# A minibinder against lipoprotein LppJ

LppJ is a lipoprotein from an unclassified Mycolicibacterium, and the chain used here may represent a single domain of it. The site addressed was a patch of β-strands and neighbouring loops, with aromatic rings, prolines and charged side chains on its surface.

Target sequence: MKPNDVDQPANPMSTEQARNQVVEPAKQIARLAALQDAYAAFSFSSCNDQGAAPYRGVVRLNFTVTAGEKVDGYFDRIAATMVANGWIDGPPAGYASYGRVIHTAGVVGVMAPGPAEGWANVELSGECRNMDDHAGDGGFDWKKFPLDQ

Starting minibinder, 64 residues long: MKKLKFKIADKDVELTFDIFRNEDGKRVVDLVSIDISGELNDAEIDYLKKIIDNPIFFYANMLQ

Structure prediction before any mutation:
Amino acid sequence: MKPNDVDQPANPMSTEQARNQVVEPAKQIARLAALQDAYAAFSFSSCNDQGAAPYRGVVRLNFTVTAGEKVDGYFDRIAATMVANGWIDGPPAGYASYGRVIHTAGVVGVMAPGPAEGWANVELSGECRNMDDHAGDGGFDWKKFPLDQ
Amino acid sequence: MKKLKFKIADKDVELTFDIFRNEDGKRVVDLVSIDISGELNDAEIDYLKKIIDNPIFFYANMLQ
Repeated sequence: MKPNDVDQPANPMSTEQARNQVVEPAKQIARLAALQDAYAAFSFSSCNDQGAAPYRGVVRLNFTVTAGEKVDGYFDRIAATMVANGWIDGPPAGYASYGRVIHTAGVVGVMAPGPAEGWANVELSGECRNMDDHAGDGGFDWKKFPLDQ
Repeated sequence: MKKLKFKIADKDVELTFDIFRNEDGKRVVDLVSIDISGELNDAEIDYLKKIIDNPIFFYANMLQ
């Protein structure tokens, strides 16, 4: 058995790689699914209950639901669009989640309603491969970024 | 007060927000209550937490 695999990923990512792992797919979803009023924020998240390395990148991608459309139907259309562009429908093996899920290349997207009436969101989570210290650099604060629409 | 209603599995969920301007004139969003028609399992609780722990609650301008 490899010692302590959770704390020592076989192929670490730099901080920029871990950020781009989730930011680039967020931009892809916003563009290909033609999301309206889209707003995204990024944060690092610890992959353990100690608040320490390893970390993953997380994006919250918020957007409005098309008027007259039920949220679940909209999620199905977003999922179909992304599957047509190389994503996989459903959660990756071993991922326990409720909700509408899509994934690609180690990134998991969970779709949910809210946080306000008429809005929905996708939470994108990357791989636990970033070993830089984010406890003291503001990395847990949510930071807005442009989606280039 | 504003409300968000949705389902998690067969349970009805209603979130209630109070949206007001504080003494400095800034919009504040406050999650006042969570009403659920039944019990949620662990995966359903995690899903609800993702809905509630969304940065839009900290960026009140998106709730206008």

The target's loops supplied Y98, the stretch from G114 to E117, and W142, while its strands supplied Y39, R60, N62, P113, W119 and E123. The binder met this surface mainly with its first strand and first helix. Each step made one swap in the best design so far. All structures and binding effects described here were computed, and only experiments could confirm them.

## The surface around target P113 and Y98

The first step, I51T in the binder's helix, ranked worse than the starting design. The isoleucine had rested against target A112 and P113, and with threonine the binder could not be placed reliably. Threonine keeps the branched shape but is shorter and carries a hydroxyl, probably a poor match for these nonpolar partners.

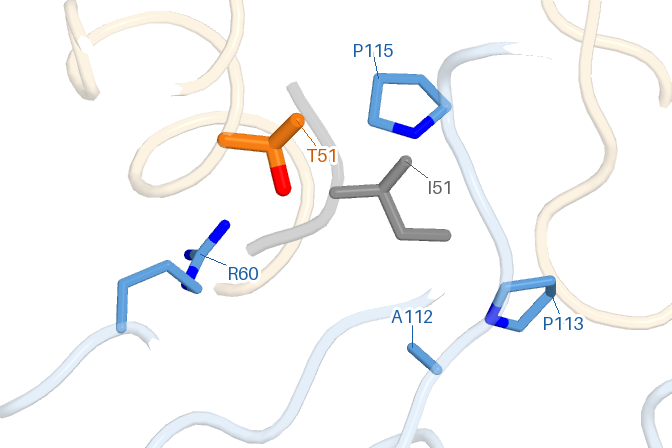
The I51T swap, with the old side chain in gray, the new one in orange, and target R60, A112, P113 and P115 in blue. Here and below, any dashes link polar atoms that lie close in one sampled model; a bond that most other predictions lack is treated as absent in the text.

Predicted affinity also decreased with I51S, and the binding mode was again uncertain. Serine offers even less hydrocarbon to target A112 and P113. Together the two swaps suggested that this position needed nonpolar bulk, and I51 stayed.

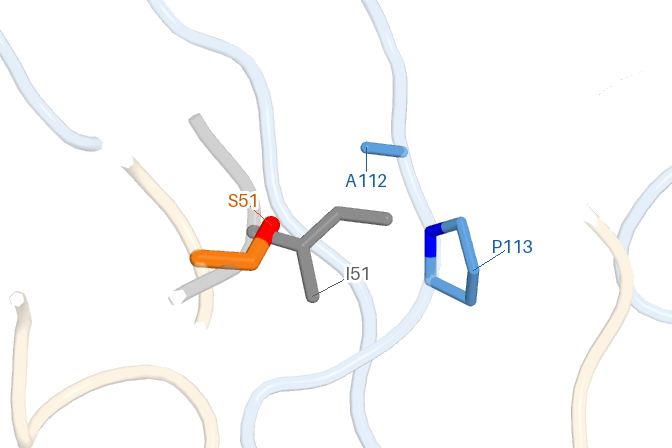
I51S, overlaid on the earlier pose beside target A112 and P113.

F6L, in the binder's first strand, was predicted to bind more weakly. The phenylalanine had lain against target P113, whereas the leucine variant had no dependable pose. Aromatic faces associate well with proline rings, which may be why a smaller, aliphatic side chain was no substitute.

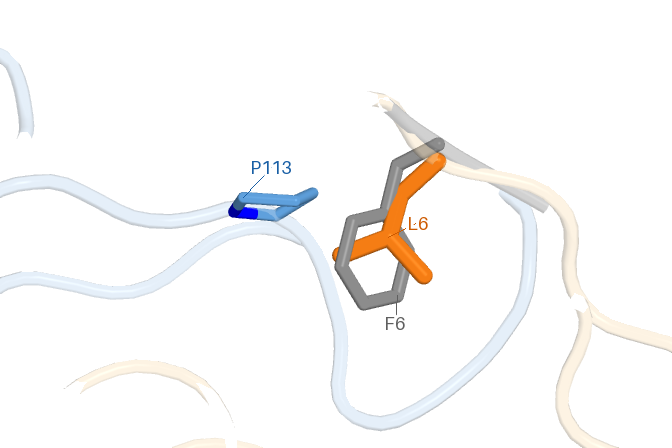
F6L, overlaid on the earlier pose next to target P113.

With Y47R in the helix, the design ranked worse. Binder Y47 had spread across target Y98, G99, V110, A112 and P113 and formed a hydrogen bond to the backbone of M111. No trustworthy arrangement emerged with arginine, whose charge would presumably be costly to bury on this largely nonpolar surface.

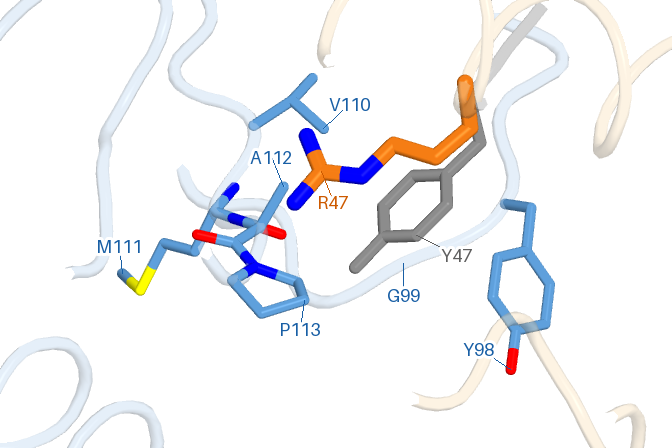
Y47R, overlaid on the earlier pose among target Y98, G99 and V110 to P113.

Y47H was likewise expected to give a weaker binder, and it too left the docking in doubt. Histidine retains a ring, but a smaller and more polar one, which probably could not both cover the patch and reach the backbone of target M111. The tyrosine was retained.

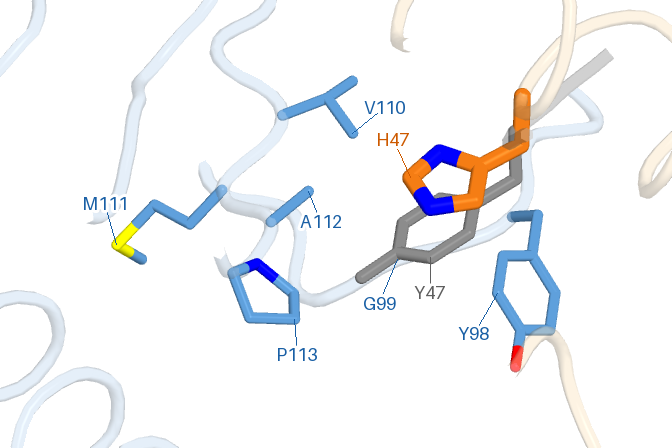
Y47H with target Y98, G99, V110, M111, A112 and P113.

The strand swap I8T lowered predicted affinity. Binder I8 had leaned on target Y98, and no clear pose was found once it was replaced. As at binder position 51, trading hydrocarbon for a hydroxyl seemed to undermine a nonpolar contact.

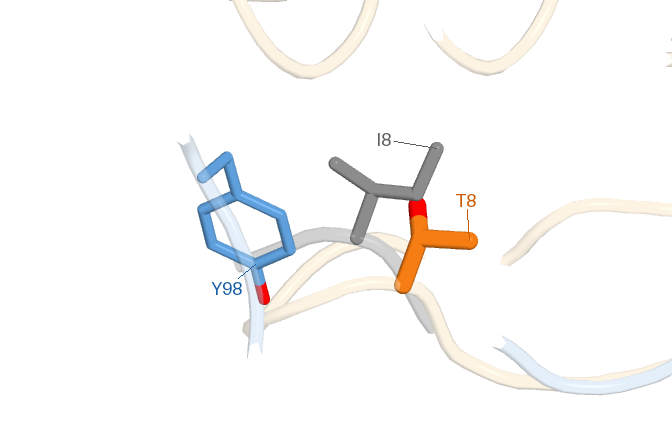
I8T, overlaid on the earlier pose beside target Y98.

## Target E123 and the flanks of the site

K50F, in the helix, ranked worse. The binder's lysine had lain against target E123 and formed a salt bridge with it, while its backbone made a hydrogen bond to target R60. Phenylalanine cannot pair with a carboxylate in this way, a plausible reason why the variant lacked a well-defined pose.

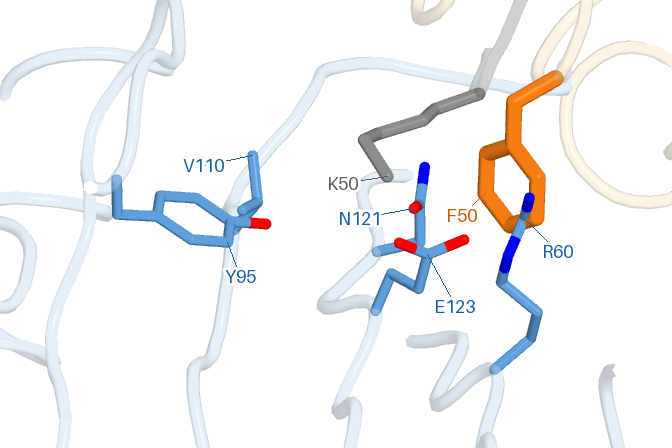
K50F, overlaid on the earlier pose near target R60, Y95, V110, N121 and E123.

Back on the strand, F6K was predicted to bind more weakly. A flexible, charged chain replaced the ring that had touched target P113, and the binder's placement became unreliable. Taken with the leucine result, this pointed to a preference for the aromatic ring.

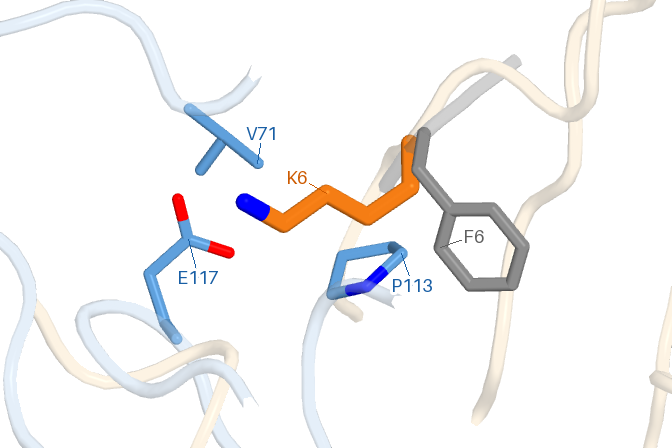
F6K, overlaid on the earlier pose with target V71, P113 and E117.

Predicted affinity decreased with the charge reversal K50D. The complex was too uncertain to interpret, but in the original pose an aspartate would have faced the like charge of target E123. Both replacements for binder K50 had removed its positive charge, so the salt bridge appeared to matter.

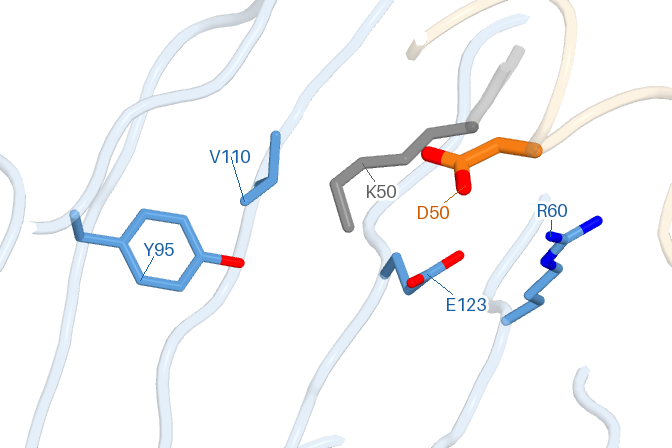
K50D with target R60, Y95, V110 and E123.

The conservative strand swap K5R ranked about the same as the starting design and was not kept. Binder K5 had made no lasting contact, while the arginine variant showed a backbone hydrogen bond to target E117. An added contact thus did not guarantee a better design.

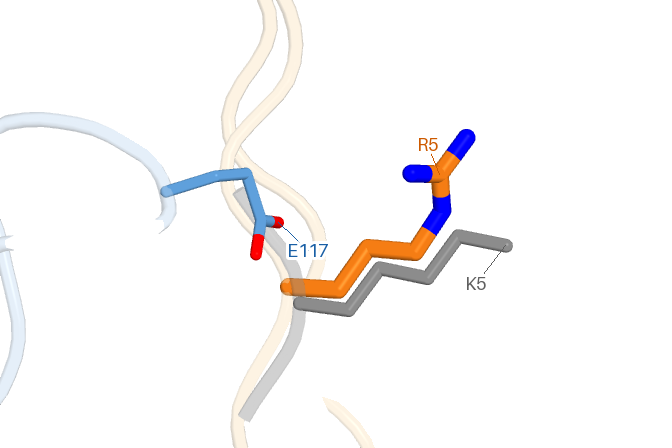
K5R beside target E117.

A9F, in the loop after the binder's first strand, was expected to make a weaker binder. The alanine had formed a backbone hydrogen bond to target Y98, and the variant could not be docked with confidence. Such a bond needs the main chain to come close, which a bulky ring may have hindered.

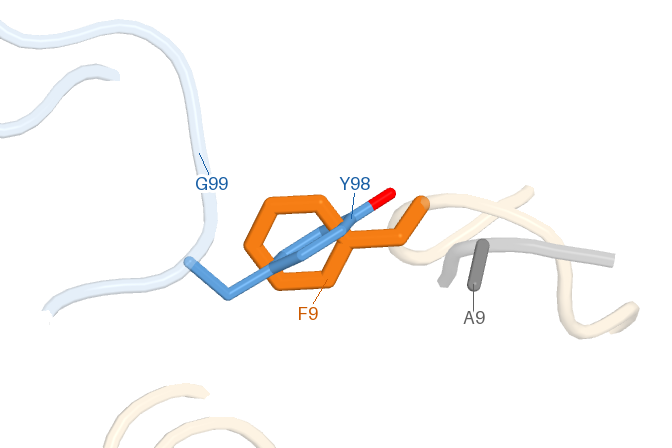
A9F, overlaid on the earlier pose near target Y98 and G99.

The helix swap E44D also ranked worse. Binder E44 had rested on target Y98, and aspartate left the pose unresolved. Since the charge was unchanged, the likelier causes were aspartate's shorter reach or its lower tendency to form a helix. The starting sequence remained the best design so far.

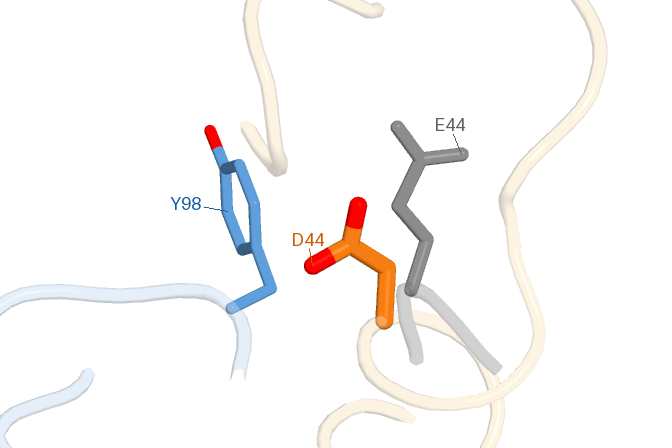
E44D, overlaid on the earlier pose next to target Y98.

## The helix along target P115, R60 and W142

N61Y, toward the end of the binder's helix, ranked far better and became the best design so far. Neither the asparagine nor the tyrosine held a steady contact with the target, so direct contacts did not explain the gain.

The differences lay nearby. Binder P55 now touched target P115, and binder F58 settled against P115 and W119. Meanwhile binder L4 left target P115, and binder K50 lost its backbone hydrogen bond to target R60 and its packing against E123. The tyrosine may have changed how this end of the helix was seated.

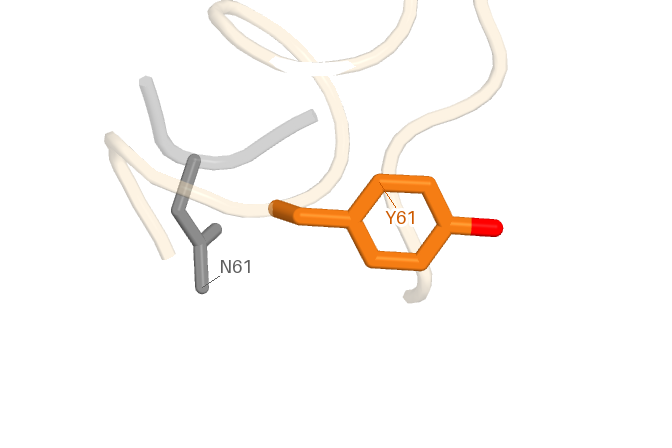
N61Y, with the old binder overlaid on the new pose and no target residue near enough to draw.

In this new background, the helix swap F58L caused a large drop in predicted affinity. The binder's phenylalanine had fitted against target P115, A116 and W119, and leucine yielded no credible pose. A surface built from proline and tryptophan probably favored a broad, flat ring over hydrophobicity alone.

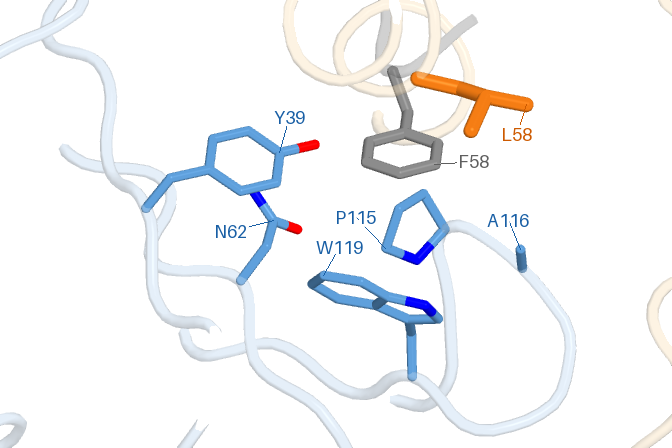
F58L among target Y39, N62, P115, A116 and W119.

F58V was predicted to bind far more weakly as well. The short valine made no persistent contact, and the binder shifted on the target. Although binder K50 regained its packing on target E123, binder P55, F57 and M62 lost their contacts with target P115, W142 and Y39, respectively. The ring of F58, which stayed, thus seemed to hold its neighbours in place too.

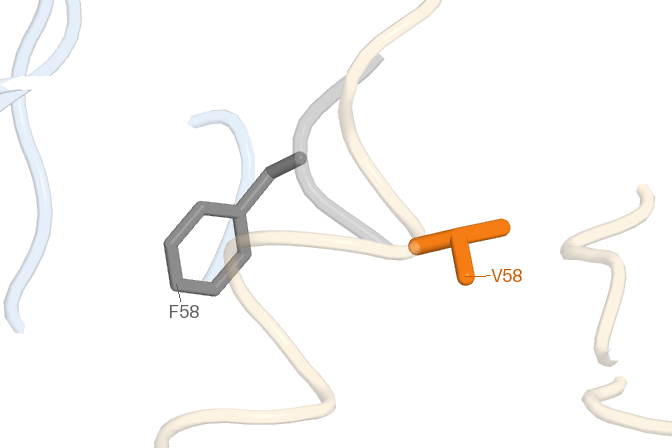
F58V, with the old binder overlaid on the new pose and no target residue within drawing range.

At the adjacent helix position, F57T was predicted to bind more tightly and was carried forward with N61Y. In the best design so far, binder F57 had touched target W142. Threonine preserved that contact and added a hydrogen bond to target R60, so a small polar group apparently suited a position bordering an arginine. Elsewhere, binder K50 again packed against target E123, while binder L4 and I51 lost touch with target G114 and A112, respectively.

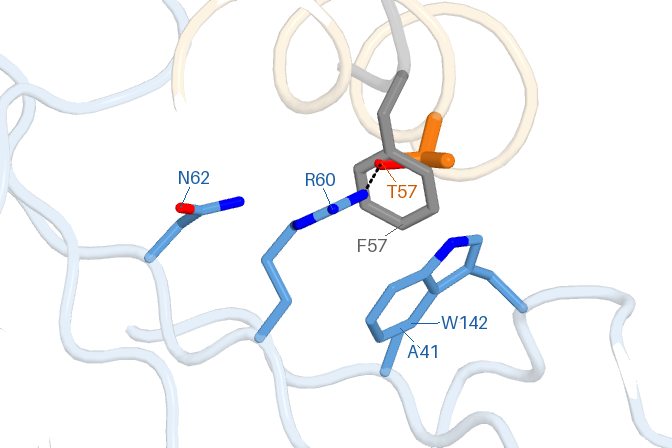
F57T with target A41, R60, N62 and W142.

D53N, a turn earlier in the helix, ranked far worse. The binder's aspartate had lain against target R60 in a salt bridge, but asparagine only grazed that residue. Binder Y47 also lost its contact with target P113, although binder L4 and I51 recovered theirs with target G114 and A112. Because aspartate and asparagine are nearly the same size, the missing charge was the likeliest cause.

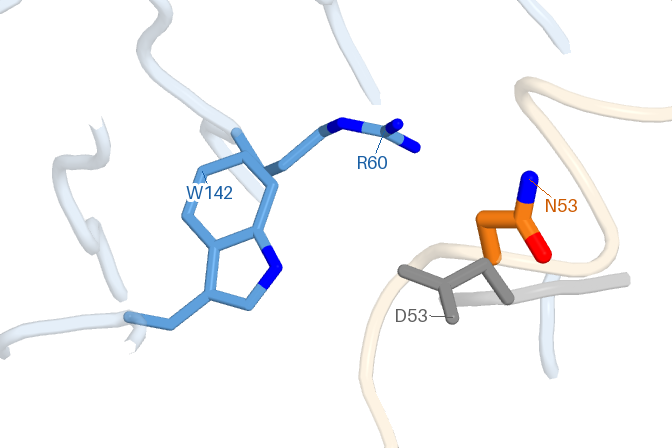
D53N beside target R60 and W142.

Predicted affinity increased greatly with P55I, which joined N61Y and F57T in the best design so far. Both proline and isoleucine touched target P115, but the surrounding contacts changed. Binder N54 left P115 to pack against target N121 and form a hydrogen bond with it. Binder D53 exchanged its salt bridge with target R60 for a backbone hydrogen bond, and binder A43 lost contact with target S97.

Proline lacks the amide hydrogen needed for regular helical bonding. Isoleucine may therefore have relieved strain in the helix while still offering target P115 a nonpolar partner.

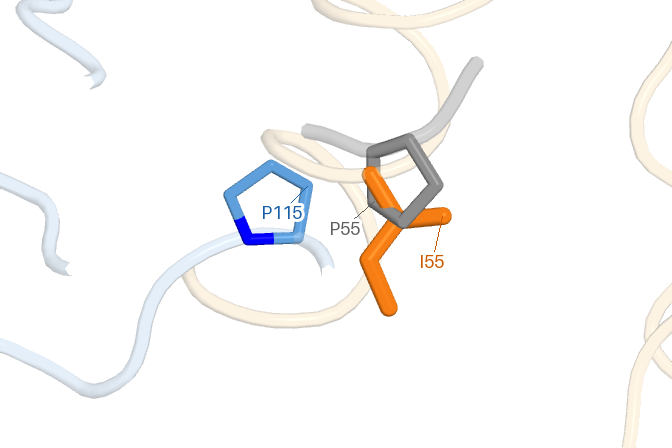
P55I next to target P115.

D53E left predicted affinity essentially unchanged, and the aspartate stayed. The longer glutamate formed a salt bridge with target R60 in place of the backbone hydrogen bond, perhaps an even trade. Either acid thus served at this position. The neutral amide had been tried only before P55I, so how much the charge still mattered was uncertain.

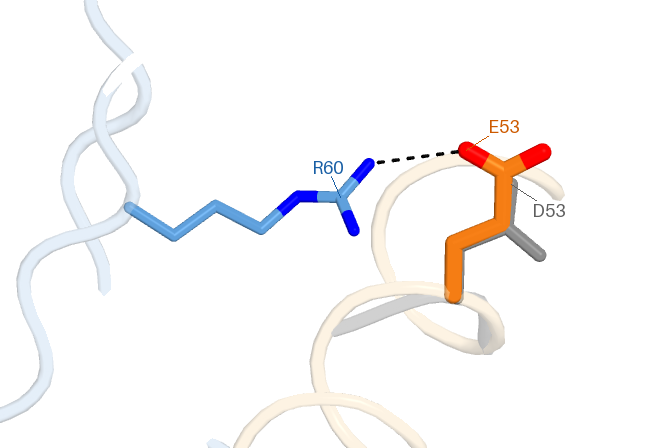
D53E beside target R60.

## The interface as a whole

The best design overall carried N61Y, F57T and P55I. It ranked far better than the starting design, and its interface was predicted with confidence.

Final sequence: MKKLKFKIADKDVELTFDIFRNEDGKRVVDLVSIDISGELNDAEIDYLKKIIDNIITFYAYMLQ

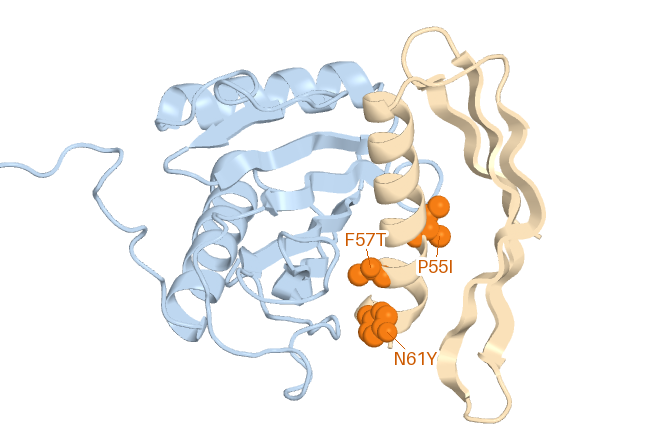
The final complex, with the target in pale blue, the binder in pale orange and the side chains that differ from the start as orange spheres.

In this complex, binder Y61 had come to rest on target W142, and binder F58 lay against target Y39, N62, P115 and W119. Binder N54 formed hydrogen bonds to target N62 and N121, and binder M62 covered target Y39 to A41, R60 and N62, although neither N54 nor M62 was tested by a swap.

Around target Y98 and P113, the predictions favored the binder's original side chains: aromatic rings at positions 6 and 47, isoleucines at 8 and 51, a small residue at 9 and the longer acid at 44. Across the charged part of the site they favored complementary partners, with binder K50 facing target E123, and both an acid at 53 and a hydrogen-bonding threonine at 57 facing target R60. Toward target P115, W119 and W142, they favored a binder helix with isoleucine in place of proline at 55, phenylalanine at 58 and tyrosine at 61.

The changes to avoid in the binder, by the same predictions, were smaller or more polar side chains at the nonpolar anchors, bulk at position 9, and loss of the charge at 50 or 53. Even conservative swaps were costly at closely fitted positions, whereas every gain came from the later part of the helix, in the residues surrounding F58.